Mutational analysis of a nanobody designed against a phage SaV-like protein

The target was the SaV-like protein of an uncultured Caudovirales phage.

Target sequence: MDFNEYADQLIEEYNLCCKARPKHNAIDIQLLKDSVGKWASHLATQRSWGNDNEIAEACYQLAPRLKELKEQVIFEVLTNGTV

Starting nanobody, numbered sequentially along the chain rather than by an antibody scheme: QVQLVESGGGSVQPGGSLRLSCVVSGYTSSIFMIGWFRQVPGKGLEWVSGIYLSDSDTYYADSVKGRFTISQDNAKNTVYLQMNSLKPEDTAMYYCAALLRGDYFTGRFRYWGKGTQVTVSS

Predicted starting complex, target first:
Amino acid sequence: MDFNEYADQLIEEYNLCCKARPKHNAIDIQLLKDSVGKWASHLATQRSWGNDNEIAEACYQLAPRLKELKEQVIFEVLTNGTV
Amino acid sequence: QVQLVESGGGSVQPGGSLRLSCVVSGYTSSIFMIGWFRQVPGKGLEWVSGIYLSDSDTYYADSVKGRFTISQDNAKNTVYLQMNSLKPEDTAMYYCAALLRGDYFTGRFRYWGKGTQVTVSS
Repeated sequence: MDFNEYADQLIEEYNLCCKARPKHNAIDIQLLKDSVGKWASHLATQRSWGNDNEIAEACYQLAPRLKELKEQVIFEVLTNGTV
Repeated sequence: QVQLVESGGGSVQPGGSLRLSCVVSGYTSSIFMIGWFRQVPGKGLEWVSGIYLSDSDTYYADSVKGRFTISQDNAKNTVYLQMNSLKPEDTAMYYCAALLRGDYFTGRFRYWGKGTQVTVSS
């Protein structure tokens, strides 16, 4: 997989998580969004300045953290609904 | 407005060490990340290292991992780059730069210092 293409996918998935509106926007979810947002910013920096290996490493760091955020957002939606 | 001033450059033999300083002033609360970059004459800018000011998390280019350490001293509004095991290929003009909170998804560093020269030669 082209890591620039993968990076596009990860950033899009993060943006979708940020647009999700669980019925109860718990403080824990916002803190997690902010924490994962730092990793998304790191990926953007590596896309601008890093080599292919550094872009790949940034994707590697973001992906599991984004997965955790996605799971928490889905759990909140399924448990408490959306707005 | 943010201002960045580098210092600590100089000449050193291979295997030597230097510590660069980046003193930050102005709207320092607006800064999301400080990065170090370098430029060899006739080549483009190369990212070296970055530090997120909120949690002090650090990142390094592959070419400097294990040899360079970025750190911050919030009391002095200063970011450091400790450069150990220096090699001739580390010879470059070194710049620090600030990524503001409003720019954080762009990877565009808005404010740049004027640079400090590092020369590694026998």

All structures and changes in binding described here were predicted by computation, and none was observed experimentally.

The first variant combined Tyr52Glu, Asp55Tyr and Asp57Ile in CDR2 of the nanobody and was flagged as lower in predicted affinity. Neither it nor the starting design could be placed reliably on the target, so no contact accounted for the difference. The starting design remained the parent sequence, the best design so far and the basis for the next variant.

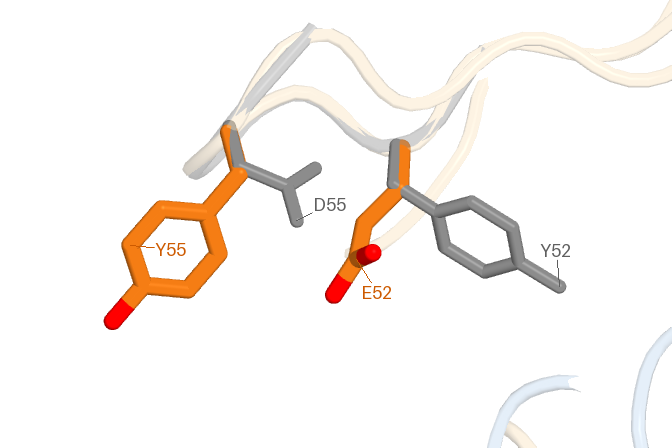
Tyr52Glu and Asp55Tyr with the parent overlaid on the variant's pose, old side chains in grey and new in orange, and no target residue (blue in these close-ups) near enough to be drawn. Each close-up shows one of several predicted models, with close polar atoms joined by dashes; a bond that most other predictions lack is treated as absent in the text.

Under the Phe105Gln variant, in CDR3, interaction with the target was predicted to be disfavoured. An aromatic ring gave way to a polar amide, but the binding mode stayed uncertain and offered no explanation. The mutation was not kept.

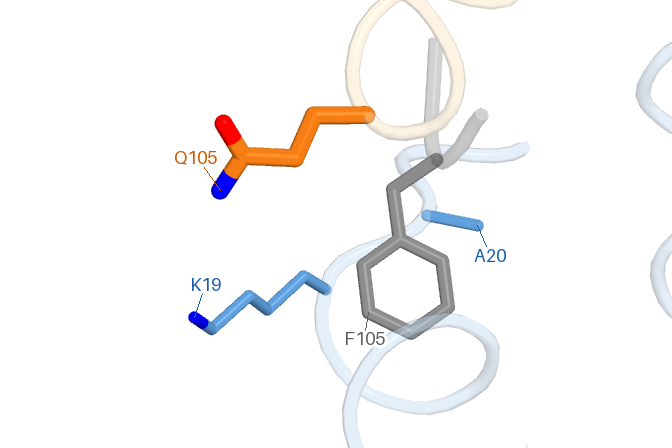
Phe105Gln near target Lys19 and Ala20, with the parent overlaid on the variant's pose.

For Phe32Ser in CDR1 together with Tyr52Pro in CDR2, the prediction was likely worse binding. Two aromatic side chains were removed at once, and without a dependable model of the complex their effects could not be traced. Both were discarded.

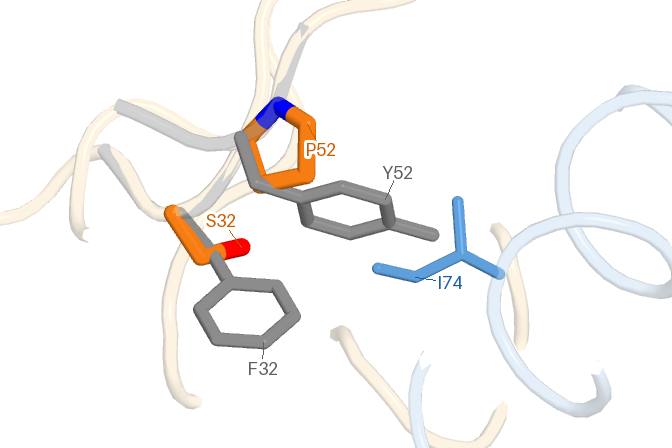
Tyr52Pro and Phe32Ser with target Ile74, the parent overlaid on the variant's pose.

Phe105Val registered as about level in predicted affinity. The variant did, however, adopt a defined position, with nanobody Val105 resting against Tyr14 on a helix of the target. Set beside the glutamine result, this suggested that the site accepted an aliphatic side chain more readily than a polar one. The parent sequence was unchanged.

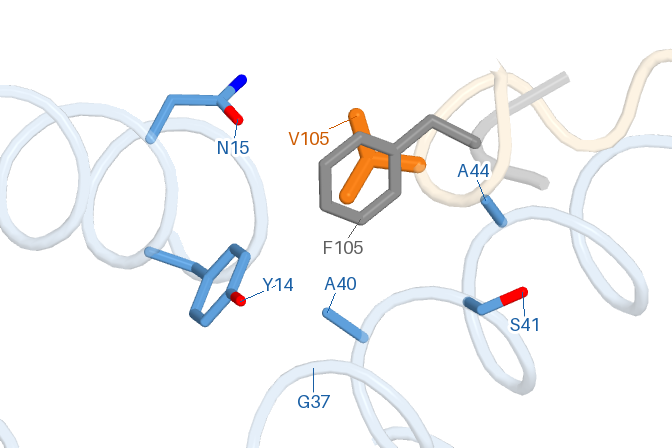
Phe105Val among target Tyr14, Asn15, Ala40, Ser41 and Ala44.

With Phe32Leu in CDR1 and Thr106Val in CDR3, the modelled interaction was disfavoured. Both new side chains were aliphatic, but the nanobody found no settled orientation from which to judge them, and neither was retained.

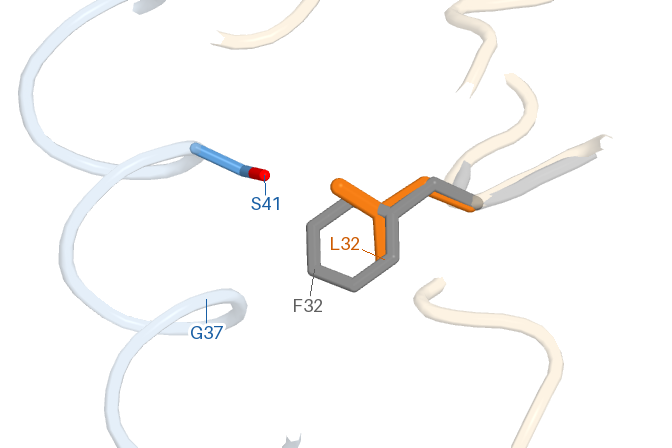
Phe32Leu near target Gly37 and Ser41, with the parent overlaid on the variant's pose.

The combination of Phe32Asp, Ser56Gly and Gly107Pro, one in each CDR, was expected to bind worse. It added a charge, loosened the backbone of one loop and restricted that of another. The complex was again too uncertain to show which change mattered, and the variant was set aside.

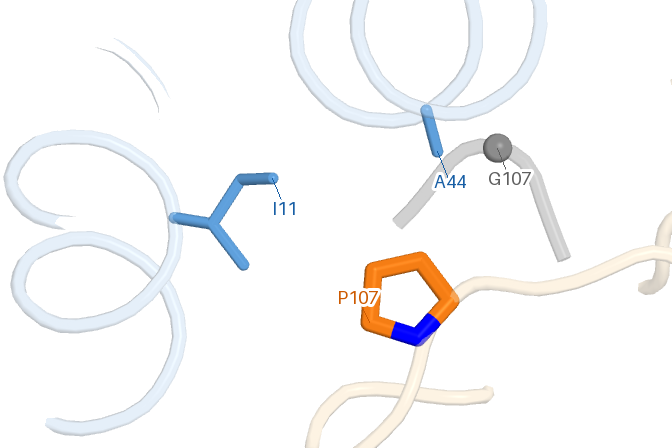
Gly107Pro near target Ile11 and Ala44, with the parent overlaid on the variant's pose.

Asp55Pro with Gly107Arg was marked down in predicted affinity. The pair made the nanobody more positive and probably limited the conformations open to CDR2 and CDR3, although no trustworthy contacts linked either effect to the outcome. The parent sequence stood.

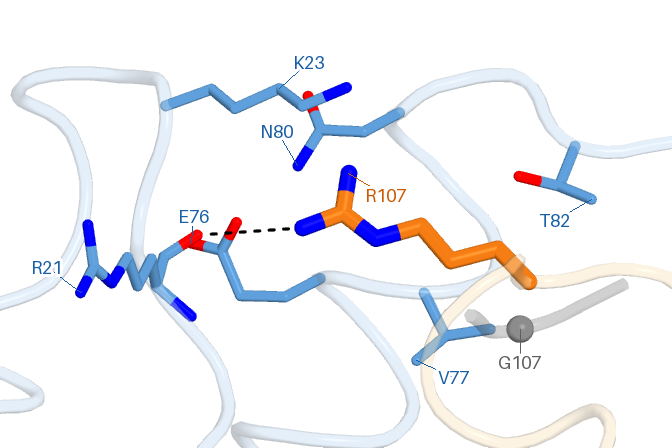
Gly107Arg near target Arg21, Lys23, Glu76 and Val77, with the parent overlaid on the variant's pose.

Under Phe109Leu, in CDR3, interaction was predicted to be less favourable. Leucine preserved hydrophobicity but not the broad face of the ring. The docking remained ambiguous, so the cause could not be located, and Phe109 was kept.

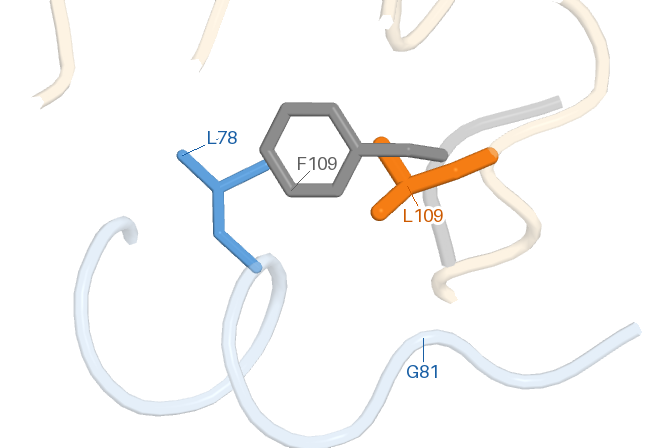
Phe109Leu near target Leu78 and Gly81, with the parent overlaid on the variant's pose.

For Tyr59Trp, in CDR2, the forecast was likely better binding. The previously unplaced nanobody now took up a well-defined position, with Trp59 lying against Trp39 and His42 of the target. The larger indole plausibly covered these two rings more fully than tyrosine could. This variant became the parent sequence.

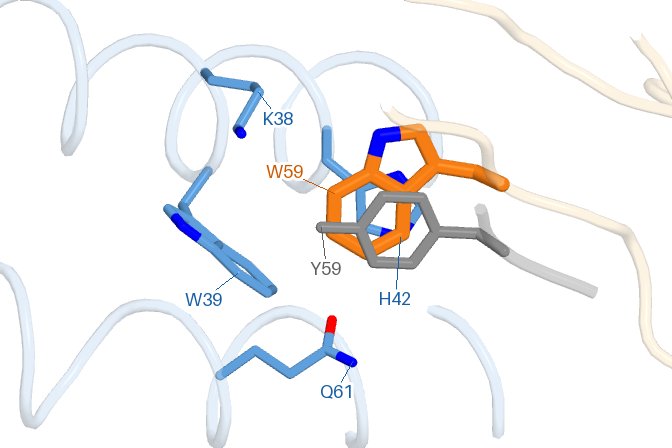
Tyr59Trp beside target Lys38, Trp39, His42 and Gln61.

Tyr52Glu, Asp57Glu and Gly107Thr together were flagged as far lower in predicted affinity. In the parent, nanobody Tyr52 had leaned on target Lys38 and hydrogen bonded to the backbone of Lys38 and His42, while nanobody Asp57 had packed against the same lysine and formed a salt bridge with it. The backbone of nanobody Gly107 had been hydrogen bonded to target Trp49.

The variant no longer had a reliable binding mode. Glutamate may have been a poor substitute for the ring at 52 or too long at 57, or threonine may have distorted the backbone at 107. These possibilities could not be separated, and all three mutations were dropped.

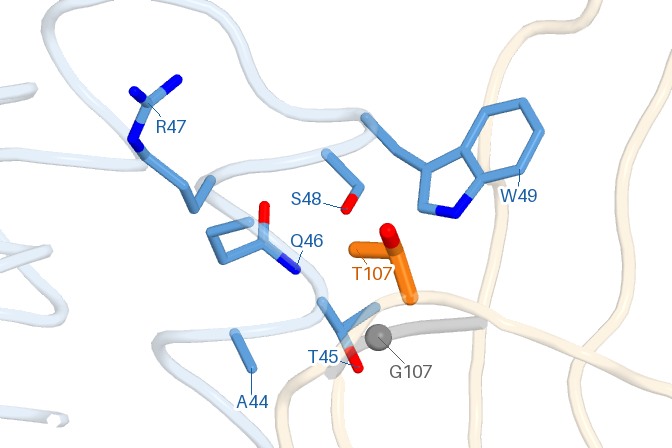
Gly107Thr near target Ala44, Thr45, Ser48 and Trp49, with the variant overlaid on the parent's pose.

Under the variant carrying Leu99Lys and Phe105Leu, both in CDR3, the modelled interaction was strongly favoured. Nanobody Leu99 had only grazed target Ser41 and Thr45, whereas Lys99 hydrogen bonded to both side chains and to the backbone of Ser41. Nanobody Phe105 had made marginal contact with target Ile11, Asn15 and Ala44, whereas Leu105 settled against Tyr14 and Ala40. Elsewhere, framework Trp47 gained contact with target His42, and nanobody Tyr104 lost a hydrogen bond to target Tyr14.

A flexible side chain ending in a hydrogen-bond donor appeared well suited to the two target hydroxyls, and leucine seemed to fit the neighbouring nonpolar surface better than phenylalanine. Neither mutation was tested alone, so the credit belonged to the pair, which passed into the parent sequence.

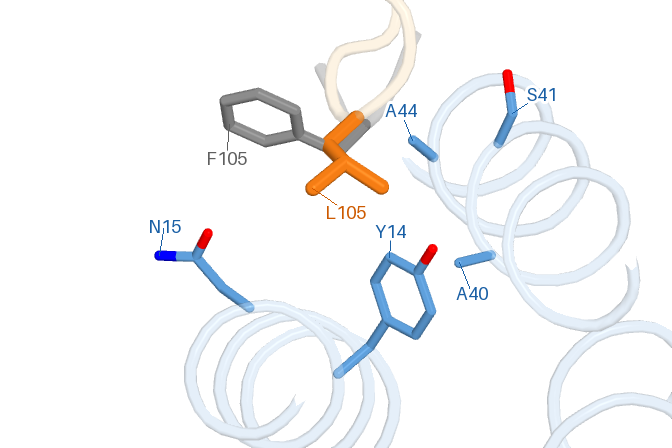
Phe105Leu among target Tyr14, Asn15, Ala40, Ser41 and Ala44.

Tyr104Asn, in CDR3, was predicted to weaken binding. The nanobody residue kept its backbone hydrogen bond to target Ser41, an interaction that needs no particular side chain, but lost its packing against target Tyr14. The small amide was presumably unable to replace the ring-to-ring contact, and Tyr104 was retained.

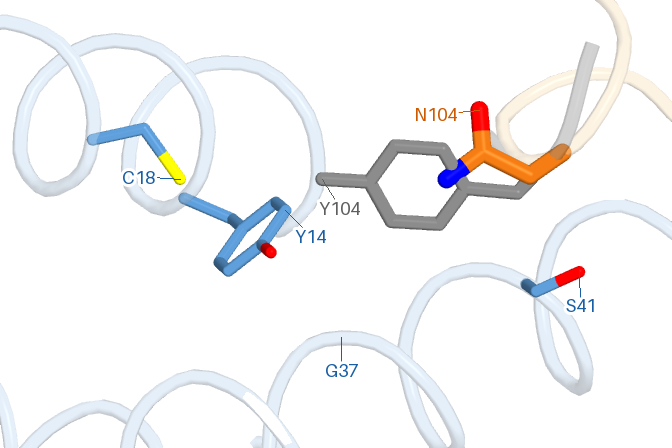
Tyr104Asn beside target Tyr14, Cys18, Gly37 and Ser41.

Phe32Asn registered a large fall in predicted affinity. Nanobody Phe32 had packed against target Ser41, and Asn32 hydrogen bonded to it instead. Nanobody Trp59 also gained a hydrogen bond to target His42, and nanobody Lys65 a salt bridge to target Glu54. These additions did not explain the decline. The ring's cover of the helix may have been worth more than polar bonds that must compete with water. The mutation was rejected.

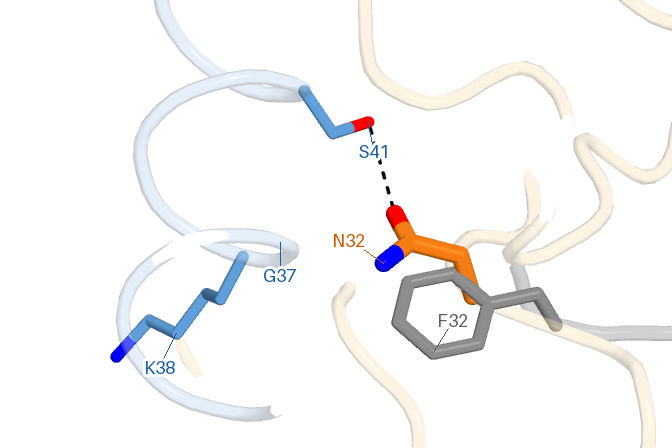
Phe32Asn beside target Gly37, Lys38 and Ser41.

With Met33Tyr in CDR1 and Tyr52Phe in CDR2, interaction was predicted to be strongly disfavoured. Nanobody Met33 had brushed target Thr45, but Tyr33 made no persistent contact. Phe52 still lay against target Lys38, although without a hydroxyl it lost the hydrogen bonds to the backbone of Lys38 and His42.

The losses spread further. Nanobody Phe32 left target Ser41, nanobody Trp47 left target Trp49, and nanobody Lys99 lost its bond to the Ser41 backbone. The bulkier residue at 33 may have displaced its neighbours, though this pair alone could not establish that. The parent sequence was kept.

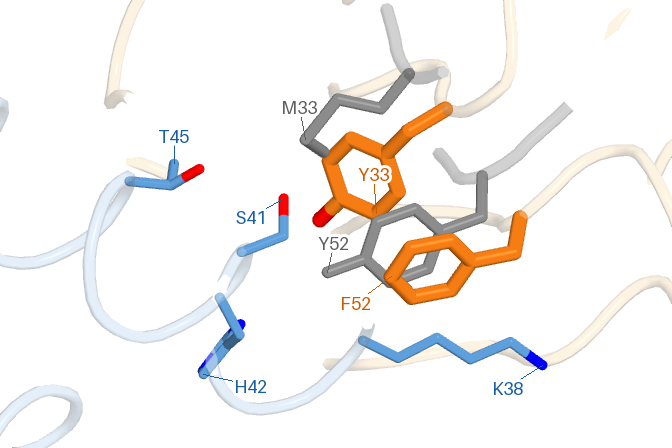
Tyr52Phe and Met33Tyr with target Lys38, Ser41, His42 and Thr45.

For Phe32Tyr, Tyr52Phe and Trp59Lys in combination, the prediction was likely better binding. Nanobody Tyr32 maintained the packing on target Ser41, and Phe52 stayed against target Lys38 while again giving up the backbone hydrogen bonds. Nanobody Lys59 lay along target Trp39 and His42 as tryptophan had, suggesting that a long aliphatic stem could also cover these rings. Nanobody Asp57 gained packing on target Lys38, and a potentially repulsive approach between nanobody Asp62 and target Glu54 disappeared, as did the contact of nanobody Trp47 with target Trp49.

The gain could not be assigned to one mutation from this comparison. It did show that the hydroxyl at 52 was dispensable in this setting, which pointed towards Met33Tyr as the likelier problem in the preceding variant. All three mutations entered the parent sequence.

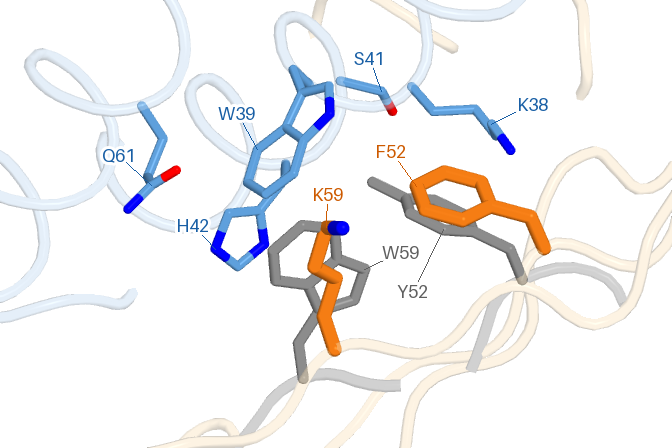
Trp59Lys and Tyr52Phe with target Lys38, Trp39, Ser41, His42 and Gln61.

The reversion Tyr32Phe was flagged as far lower in predicted affinity. The nanobody's ring moved off target Ser41 and packed instead against Asp34 and Gly37, further along the chain. Tyrosine therefore mattered alongside Phe52 and Lys59, even though phenylalanine had reached Ser41 in an earlier parent. Its hydroxyl may have helped to hold the ring in place, but no hydrogen bond to the target was seen that would confirm this. Tyr32 was retained.

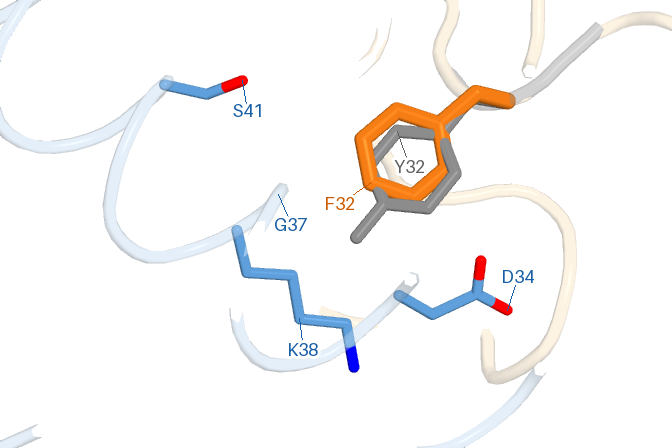
Tyr32Phe near target Asp34, Gly37, Lys38 and Ser41, with the parent overlaid on the variant's pose.

The best design overall thus differed from the start by Phe32Tyr, Tyr52Phe, Tyr59Lys, Leu99Lys and Phe105Leu. It had a confidently modelled interface and was predicted to bind far better than the starting nanobody.

Final sequence: QVQLVESGGGSVQPGGSLRLSCVVSGYTSSIYMIGWFRQVPGKGLEWVSGIFLSDSDTKYADSVKGRFTISQDNAKNTVYLQMNSLKPEDTAMYYCAAKLRGDYLTGRFRYWGKGTQVTVSS

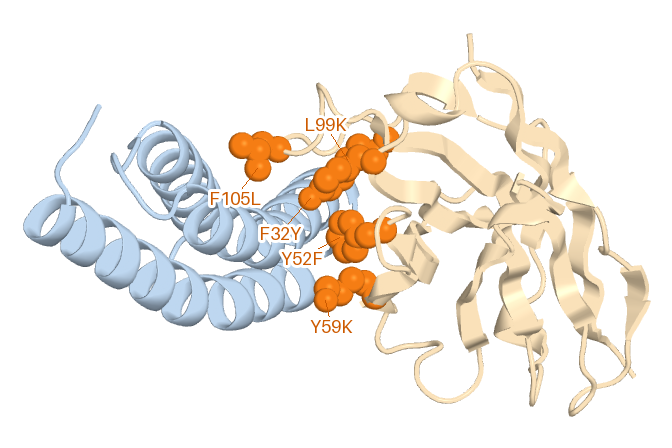
The whole final complex, with the target in pale blue, the nanobody in pale orange and the side chains that differ from the start as orange spheres.

Taken together, the predictions favoured a binder that covered the target's helical surface from Lys38 to Trp49 and reached across to Tyr14. At the centre, target Ser41 and Thr45 were best met by a long hydrogen-bond donor, Lys99, with the ring of Tyr32 over Ser41 and Phe109 against Thr45. Target Tyr14 called for an aromatic residue at nanobody position 104 and an aliphatic one at 105, where leucine also reached target Asn15 and Ala40.

Target Lys38 was held by a ring at nanobody position 52 and by salt bridges from Asp55 and Asp57. Target Trp39 and His42 accepted an extended side chain at nanobody position 59, either tryptophan or lysine. Target Trp49 was surrounded by framework Phe37, Leu45 and Trp112 and bonded to the backbone of Gly107, while framework Trp47 covered target His42, Thr45 and Gln46. These framework residues were never varied, so their importance was inferred from contacts alone.

The predictions argued against small polar residues at nanobody positions 32 and 104, glutamine at 105, leucine at 109 and, in the final background, phenylalanine at 32. They also gave reason to avoid tyrosine at 33 and replacement of Asp55, Asp57 or Gly107, although those changes were only tested in combination. Throughout, the favoured designs added polar bonds while preserving the packing around them, and a new hydrogen bond was not in itself a sign of stronger predicted binding.